Designing a nanobody against a GNAT acetyltransferase

A loop tyrosine stands out at this site on a GNAT-family acetyltransferase from Bacillota: in the starting model, it hydrogen-bonds to the backbone of both CDR1 and CDR3 of the nanobody binder. All structures and binding effects here are computed, and none has been measured.

Target sequence: MIDITRLSSHYITRFLDESDVDKILEVCQQNTLFYEYTEARPTSEQIQDDMKLTPLGIDLSAKHFFGFFADQDLVAVMDLIDGYPKPEIAYIGFFMVNQAYQGKQIGTTIIDEVVAYLRTIGKTVVRLAIDKGNPQSTHFWKKNGFEIISEADVNGWTKLVAERLLASR

Starting nanobody: QVQLVESGGGLVQPGGSLRLSCAASGSLFSDYTVGWYRQAPGEQRESVASMTPAGITKYADSVKGRFTISRDNAKNTVALQMNSLKPEDTAVYYCHAVWWAGLRGYDYWGQGTQVTVSS

The predicted pose of the binder on its target:
């Protein structure tokens, strides 16, 4: 079971809910480059849906939709699914760093600490999908130890499936 | 792009058995939730059986104990063993797969195979 309070030593983590939708929307809308490479668009309704959506057959209790905070500032948003597609895998469904905090290694610091915690609870793989053609996200995930293992074409878009293997200890 | 092709449908007498098979093309089959839906004329498509990547199954109440879903990830196939068939099971059966790619799922459907249960 993932304890989100253990995911960061630099930021306060808490679950996001409907009261946070405006803050989340602001973070998403400022990241215009991300939305050039995906069919999704950031709306309040989409964000409310994103808080509840899980892979088919995966219980909502496995989903962790939360924020990293510095005081009242939402530094980053993460969707983290425990045990998808398999029990030993953690899936990052969404990760976005507030533009005001980009370029300061904040994203890398967050991912390193998240991965370190996930290893302590027995996860062996972290998996996610990257929108093909987005050079910023592709660079970020490769820099952070993720390797592309496959791709899928969906609705005219190409997604790159990437994984980071966690050392067993 | 994933493509799904069903086979094994046909005409069978009440009480009989059929085994449906679905062959999937494309990568990442082992990551999909796979399943079977059916649609009788004039009715809405309904879920019959599903299986997650971890092997967790779910069945419609009307088929529990009679139908069994299985998958073979090495061969990219999913099957539906249908026993004790009833006239009410008459429908077009569709193979279904869902791939999750960060906050959204992408559905894939076969073209369907007819199952007719009649004396």
């Amino acid at each position: 079971m993932i304890d989100i309070t253990r995911l960061s030593s630099h930021y306060i983590t808490r679950f996001l809910d409907e009261s946070d939708v405006d803050k989340i929307l602001e973070v998403c809308q400022q990241n215009t480059l991300f939305y050039e490479y995906t069919e999704a668009r950031p709306t309040s309704e989409q964000i409310q849906d994103d808080m509840k959506l899980t892979p088919l057959g995966i219980d909502l209790s496995a989903k962790h939709f939360f924020g990293f905070f510095a005081d009242q500032d939402l530094v980053a948003v993460m969707d983290l699914i425990d045990g998808y597609p398999k029990p030993e895998i953690a899936y990052i469904g969404f990760f976005m760093v507030n533009q005001a905090y980009q370029g300061k290694q904040i994203g890398t610091t967050i991912i390193d600490e998240v991965v370190a915690y996930l290893r302590t609870i027995g996860k062996t793989v972290v998996r996610l999908a990257i929108d093909k053609g987005n050079p910023q996200s592709t660079h970020f995930w490769k820099k952070n130890g993720f390797e592309i293992i496959s791709e899928a074409d969906v609705n005219g878009w190409t997604k790159l499936v990437a994984e980071r293997l966690l050392a067993s200890r | 792009q994933v493509q799904l092709v069903e086979s094994g449908g046909g005409l069978v007498q009440p009480g009989g058995s059929l085994r449906l098979s679905c062959a999937a093309s494309g990568s990442l089959f082992s990551d999909y939730t796979v399943g079977w839906y059916r649609q009788a004329p004039g009715e809405q498509r309904e879920s019959v059986a599903s299986m997650t990547p971890a092997g967790i199954t779910k069945y419609a109440d009307s088929v529990k104990g009679r139908f069994t879903i299985s998958r073979d990830n090495a061969k990219n196939t999913v099957a539906l063993q249908m026993n004790s068939l009833k006239p009410e099971d008459t429908a077009v059966y569709y193979c279904h797969a869902v791939w999750w790619a960060g906050l959204r799922g992408y559905d894939y459907w076969g073209q369907g195979t007819q199952v007719t249960v009649s004396s």

Numbering runs sequentially along each chain and follows no antibody scheme. Each step mutates the best design so far.

Step 1. Q: Binder L103, in CDR3, rests against target D50, D79 and F94. What is the expected effect of L103->T on binding? A: It is expected to diminish binding, so leucine stays. Threonine keeps only the D50 contact, although binder A54 now meets target P87 and binder Y106 meets target E39. The shorter, more polar side chain probably cannot reach the target's F94 ring.

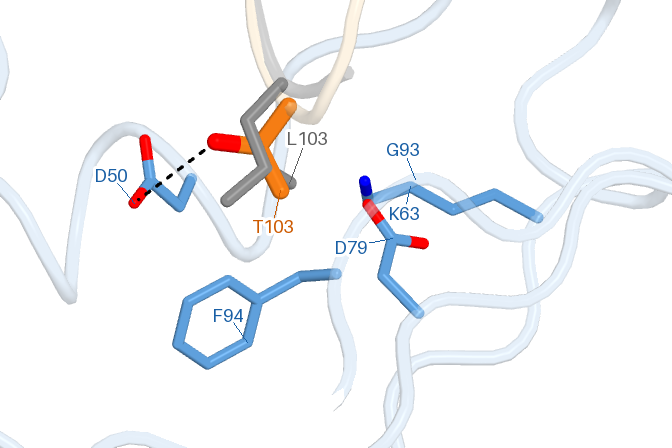
L103->T, with the old side chain in gray, the new one in orange, and target residues including D50, D79 and F94 in blue. Throughout, dashed lines are the polar contacts of just the one model drawn; some don't hold up in repeat predictions, and the text doesn't count them.

Step 2. Q: Binder R104, in CDR3, forms a salt bridge with target E39. Does R104->N hurt or help? A: It is predicted to hurt badly and is dropped. The variant has no reliable placement on the target. Asparagine lacks arginine's reach and positive charge, which likely matter beside acidic target residues.

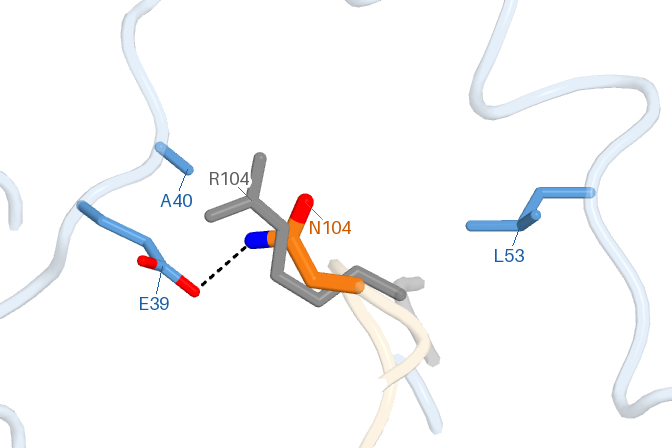
R104->N beside target E39, A40 and L53.

Step 3. Q: Binder Y106, in CDR3, lies against target V154. In which direction does Y106->R push binding? A: Sharply downward, by prediction, so tyrosine remains. No convincing complex emerges. A flexible, charged chain is probably a poor substitute for a flat ring against the nonpolar valine, and nearby target K159 may repel it.

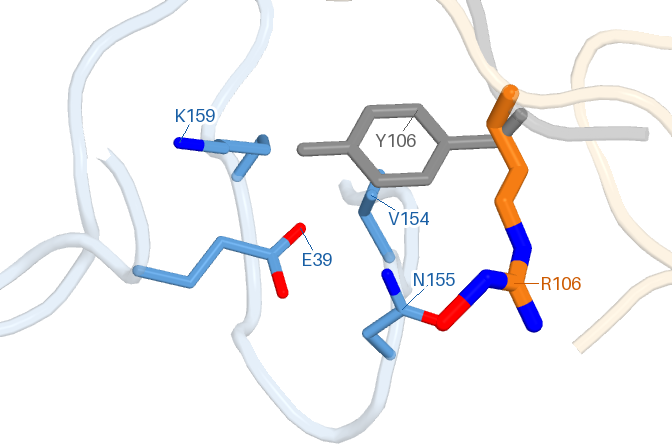
Y106->R with target E39, V154, N155 and K159.

Step 4. Q: In CDR3, binder A101 grazes target Y91, A129 and K159, binder L103 contacts target D50, D79 and F94, and binder Y106 contacts target V154. What should we expect from A101->D, L103->A and Y106->N together? A: Much weaker binding is expected, and the set is discarded. The binder's position becomes uncertain. Removing large packing side chains while adding a charge could explain this, but no single mutation can be blamed.

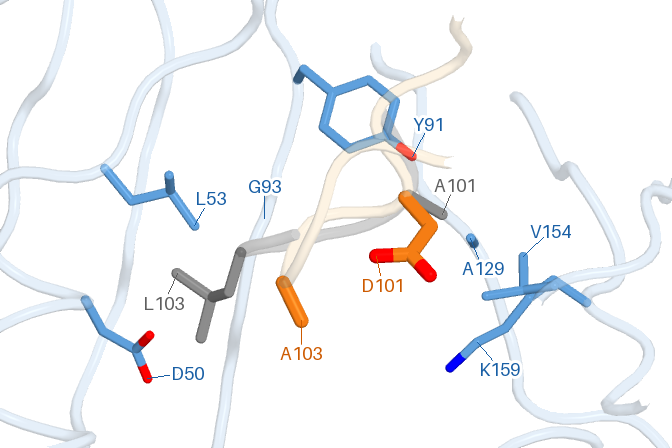
L103->A and A101->D among target D50, Y91, A129 and K159.

Step 5. Q: Binder G102, in CDR3, lightly brushes target Y91 and G93. Is G102->S a help or a hindrance? A: A severe hindrance to predicted binding, so glycine is retained. No dependable bound arrangement is found. The original contacts are too faint to explain this; perhaps there is no room for a side chain, or the loop needs backbone angles that favor glycine.

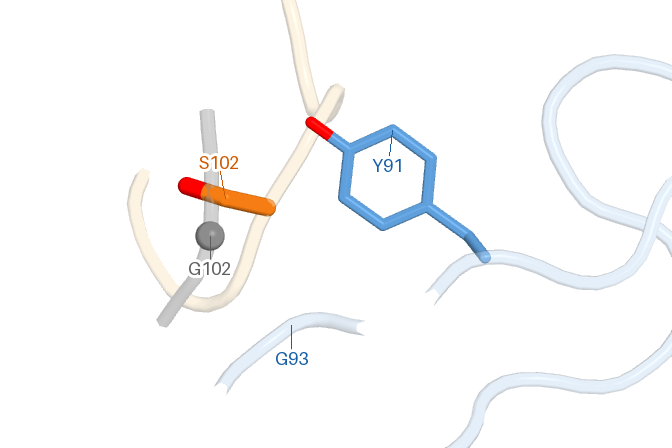
G102->S near target Y91 and G93, with the variant laid onto the earlier design's pose.

Step 6. Q: Binder S27, in CDR1, hydrogen-bonds to target S150 and the backbone of target E151. Which way does S27->F move binding? A: Far downward in the calculation, and serine stays. The variant cannot be placed with confidence. Phenylalanine has no hydroxyl to make those bonds, and its bulk may crowd the target strand.

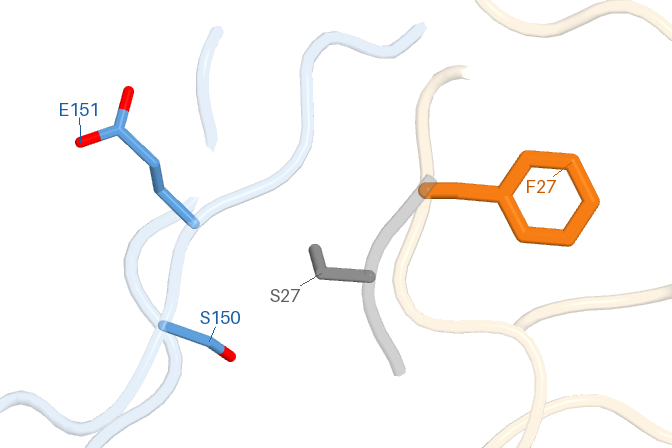
S27->F next to target S150 and E151.

Step 7. Q: Binder Y106 still leans on target V154. What effect is Y106->G expected to have? A: It is expected to diminish binding greatly and is rejected. The model offers no trustworthy complex. Glycine removes the ring and makes the backbone more flexible, so both packing and CDR3 shape may suffer.

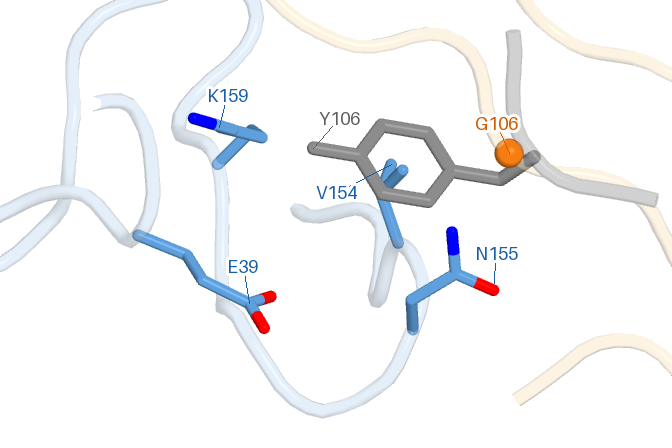
Y106->G with target E39, V154, N155 and K159.

Step 8. Q: Y106->F removes only the hydroxyl from the binder ring that touches target V154. Does it hurt or help? A: It helps predicted binding, and this variant becomes the best design so far. F106 keeps the V154 contact and adds target E39, while binder S27 loses its bond to the target E151 backbone. The hydroxyl may have been costly to shield from water without a hydrogen-bond partner in return.

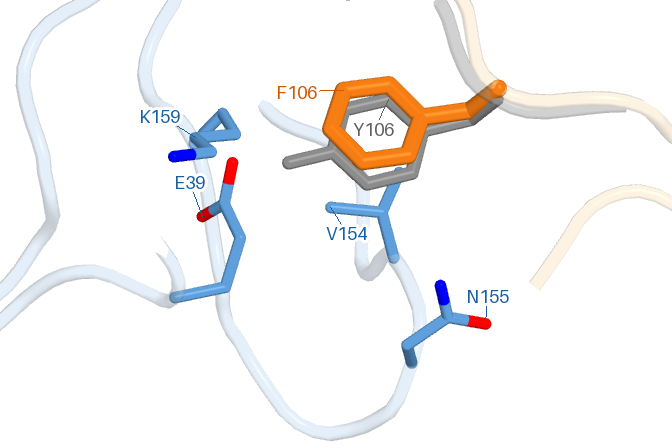
Y106->F with target E39, V154, N155 and K159.

Step 9. Q: Binder F106 now touches target E39 and V154. Where does F106->W send binding? A: Steeply downward, as modelled, so phenylalanine stays. W106 retains those partners and reaches target K159. Elsewhere, binder W100 trades target L53 for G93, binder G102 loses a backbone hydrogen bond to target Y91, and binder L103 leaves target D50. The larger ring seems to gain its contact by displacing the rest of CDR3.

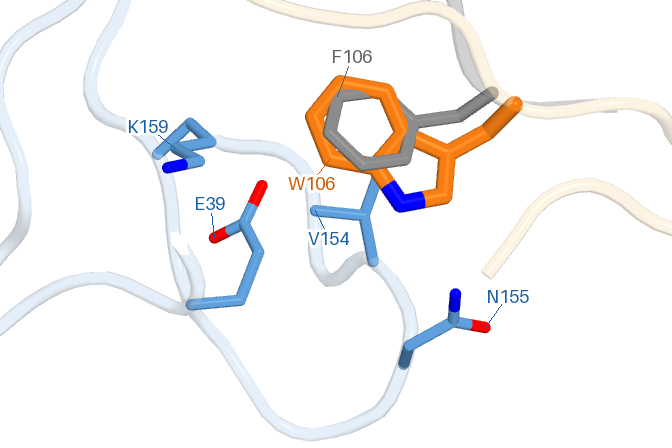
F106->W with target E39, V154, N155 and K159.

Step 10. Q: In CDR2, binder T52 skims target L56 and G57, and binder A54 skims target P85. In CDR3, binder W99 covers target A152, V154, K159 and V161. What is the expected effect of combining T52->N, A54->G and W99->F? A: They are expected to enhance binding, and all are carried forward. N52 lies against target P85 and hydrogen-bonds to its backbone, G54 grazes target P85 and K86, and F99 contacts target A129, A152, V154 and K159. The binder also shifts. Its S27 and L28 give up their contacts with target S150 and V161 to its D31, and its Y32 bonds to the target D153 backbone. A new polar anchor and a smaller ring may allow better seating, but their contributions cannot be separated.

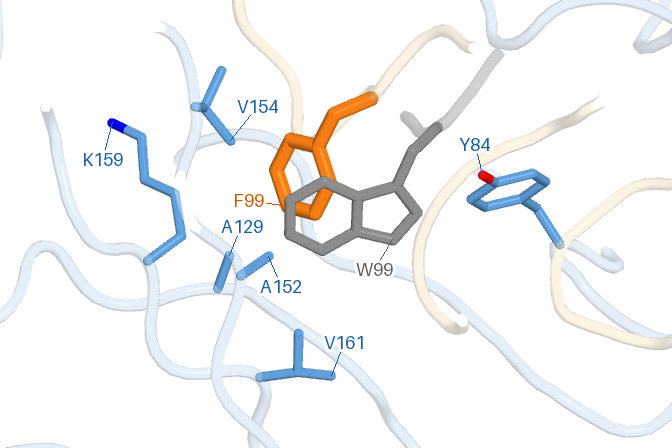
W99->F among target A129, A152, V154, K159 and V161.

Step 11. Q: Binder L28, in CDR1, now has no stable partner. In CDR2, binder I56 grazes target P85 and binder K58 rests on target G57. Do L28->F, I56->Q and K58->R together hurt or help? A: They are predicted to hurt, and none is kept. F28 lies along target S150, E151 and A152, but Q56 makes no lasting contact and R58 only brushes G57. Binder D31 gains a salt bridge to target R127, binder A101 meets target K159, and the binder G102 backbone bonds to target Y91. However, D31 leaves target V161, and binder Y32 and N52 lose their hydrogen bonds to the target backbone. These losses may outweigh the gains, though the responsible mutation is unknown.

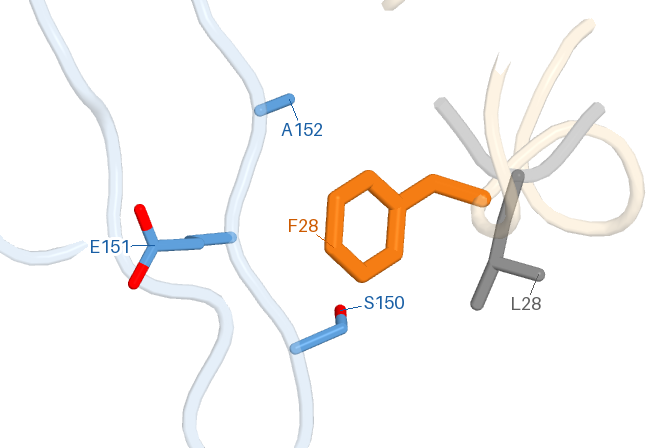
L28->F beside target S150, E151 and A152, with the old binder laid onto the new pose.

Step 12. Q: Binder A101 makes only glancing contact with target Y91, G93 and A129. In which direction does A101->G push binding? A: Upward, by prediction, giving a new best design so far. G101 merely skims Y91 and A129, and the gains appear around it: binder V98 meets target L56, binder L103 meets target D50, and the binder W100 backbone bonds to target Y91. Removing the methyl group probably lets CDR3 settle more closely.

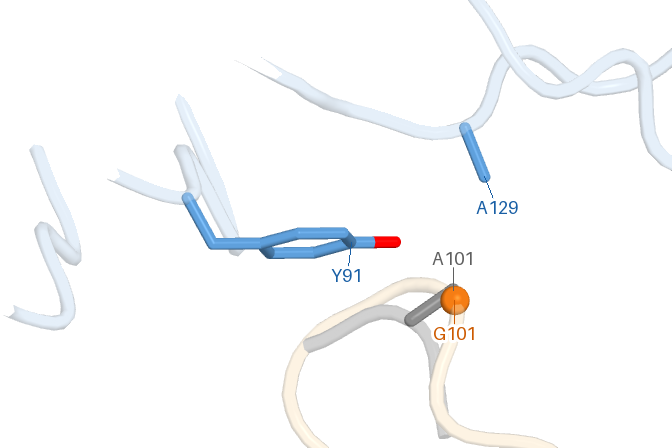
A101->G near target Y91 and A129.

Step 13. Q: Binder F106 now sits against target V154 and N155. What should we expect from the reversal F106->Y? A: Weaker binding is expected, so phenylalanine remains. Tyrosine holds V154 but loses N155. This agrees with step 8 and suggests that the hydroxyl is unwelcome even after the binder has shifted.

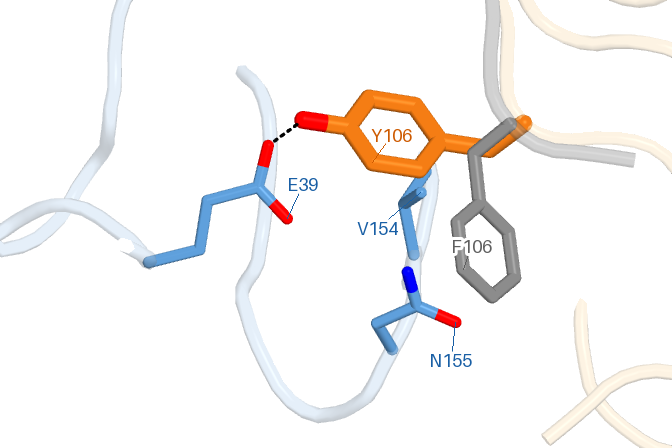
F106->Y with target E39, V154 and N155.

Step 14. Q: Binder G54 just reaches target P85 and K86. Does G54->F help or harm binding? A: It is predicted to do great harm and is set aside. No credible binding position is found. A bulky ring may collide with the target loop, or distort the CDR2 turn that presents binder N52.

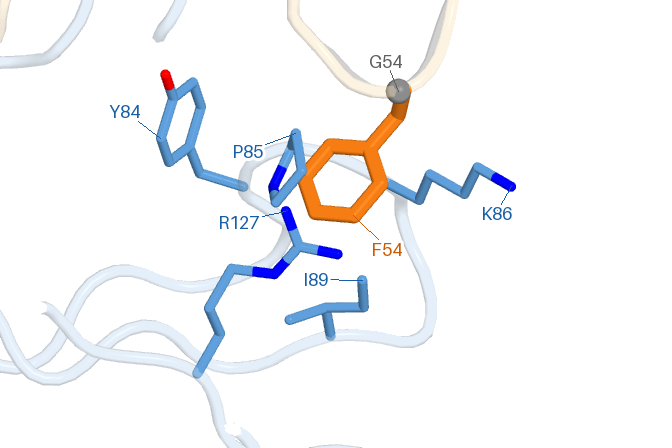
G54->F near target Y84, P85 and K86, with the variant laid onto the earlier design's pose.

Step 15. Q: Binder G101 lightly touches target Y91 and A129. Which way does G101->F move binding? A: Strongly downward in the model, so glycine stays. F101 finds target V154 and K159, but binder V98 leaves target L56, and binder R104 loses its salt bridge to its current partner, target D50. As step 12 suggests, bulk here probably keeps neighboring residues from seating.

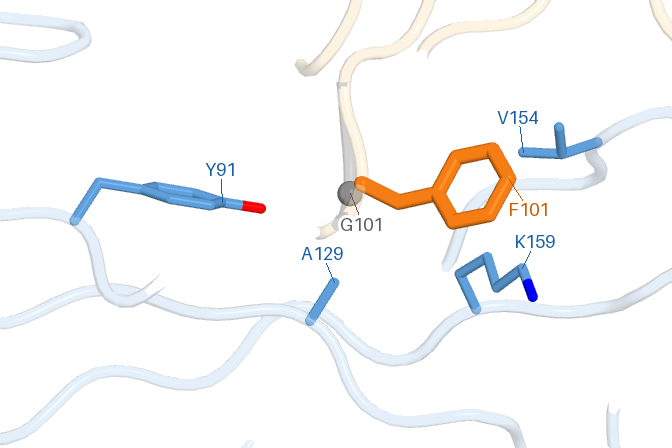
G101->F among target Y91, A129, V154 and K159.

Step 16. Q: Binder P53, in CDR2, nestles against target Y84 and P85. What is the expected effect of P53->Y? A: It is expected to diminish binding substantially, and proline is retained. Y53 keeps only P85. Binder L28 gains target S150, binder D31 forms a salt bridge with target R127, and the binder G102 backbone bonds to target Y91. Meanwhile, binder N52 stops packing against target P85, D31 leaves target V161, and binder Y32 loses its bond to target D153. Proline's compact, rigid ring likely holds CDR2 in a shape that fits the target loop.

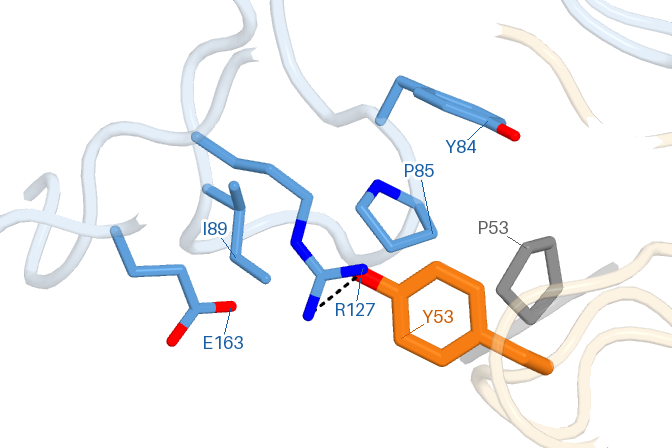
P53->Y with target Y84, P85, I89 and R127.

Step 17. Q: Binder W100, in CDR3, is surrounded by target L53, T54, P55, I81, Y84 and Y91, and its backbone bonds to Y91. Does W100->M hurt or help? A: It hurts predicted binding severely and is not adopted. The complex can no longer be modelled with confidence. Methionine is hydrophobic too, but its thin, flexible chain probably cannot fill a pocket that suits a broad indole ring.

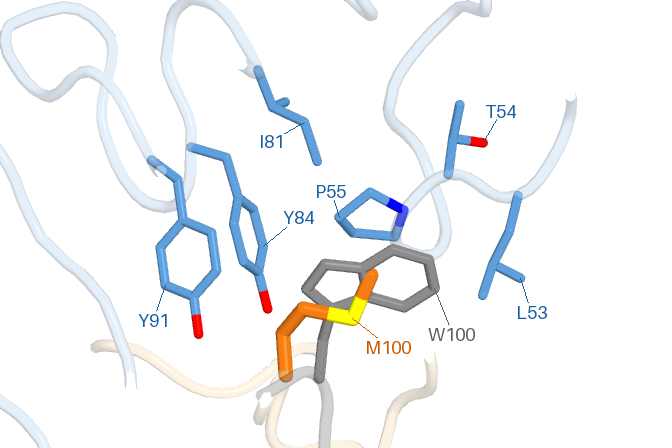
W100->M among target L53, T54, P55, I81, Y84 and Y91.

The best design overall comes from step 12. It carries T52->N, A54->G, W99->F, A101->G and Y106->F, is predicted to bind far better than the start, and has a confidently modelled interface.

Final nanobody: QVQLVESGGGLVQPGGSLRLSCAASGSLFSDYTVGWYRQAPGEQRESVASMNPGGITKYADSVKGRFTISRDNAKNTVALQMNSLKPEDTAVYYCHAVFWGGLRGFDYWGQGTQVTVSS

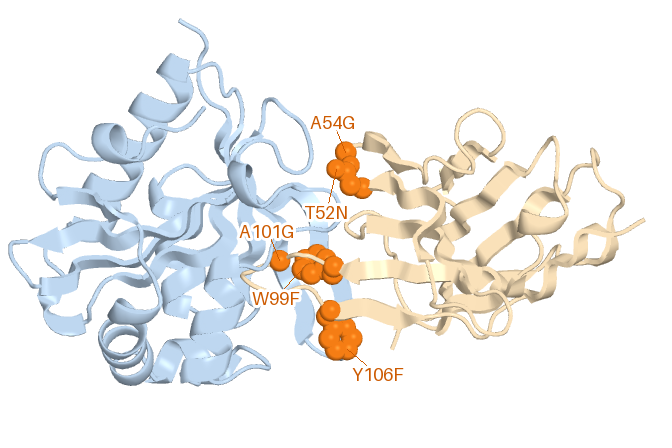
The whole final complex, with the target in pale blue, the binder in pale orange, and side chains that differ from the start as orange spheres.

What does this target want from a binder? The predictions favor a CDR3 with well-fitted hydrophobic side chains: tryptophan at 100 in the pocket lined by target P55, I81, Y84 and Y91, leucine at 103 reaching target F65 and F94, and phenylalanine at 106 against target V154 and N155. They also favor glycine at binder 101 and 102, probably to let the loop seat, and arginine at 104, whose charge pairs with target D50 in the final model.

Binder F99, N52 and G54 are favored as a group, with F99 covering the patch around target A152 and V154, and N52 bonding to the target P85 backbone beside a compact binder P53. In CDR1, binder D31 and Y32 add modelled hydrogen bonds to target S150 and D153, although neither is tested by mutation.

The predictions argue against bulky rings at binder 53, 54 and 101 (and at 27 in the starting pose), against shortening 103 or 104, and against replacing the indole at 100. At 106, they disfavor removing the ring, enlarging it or giving it a hydroxyl. Above all, they disfavor a new contact that comes at the expense of those around it.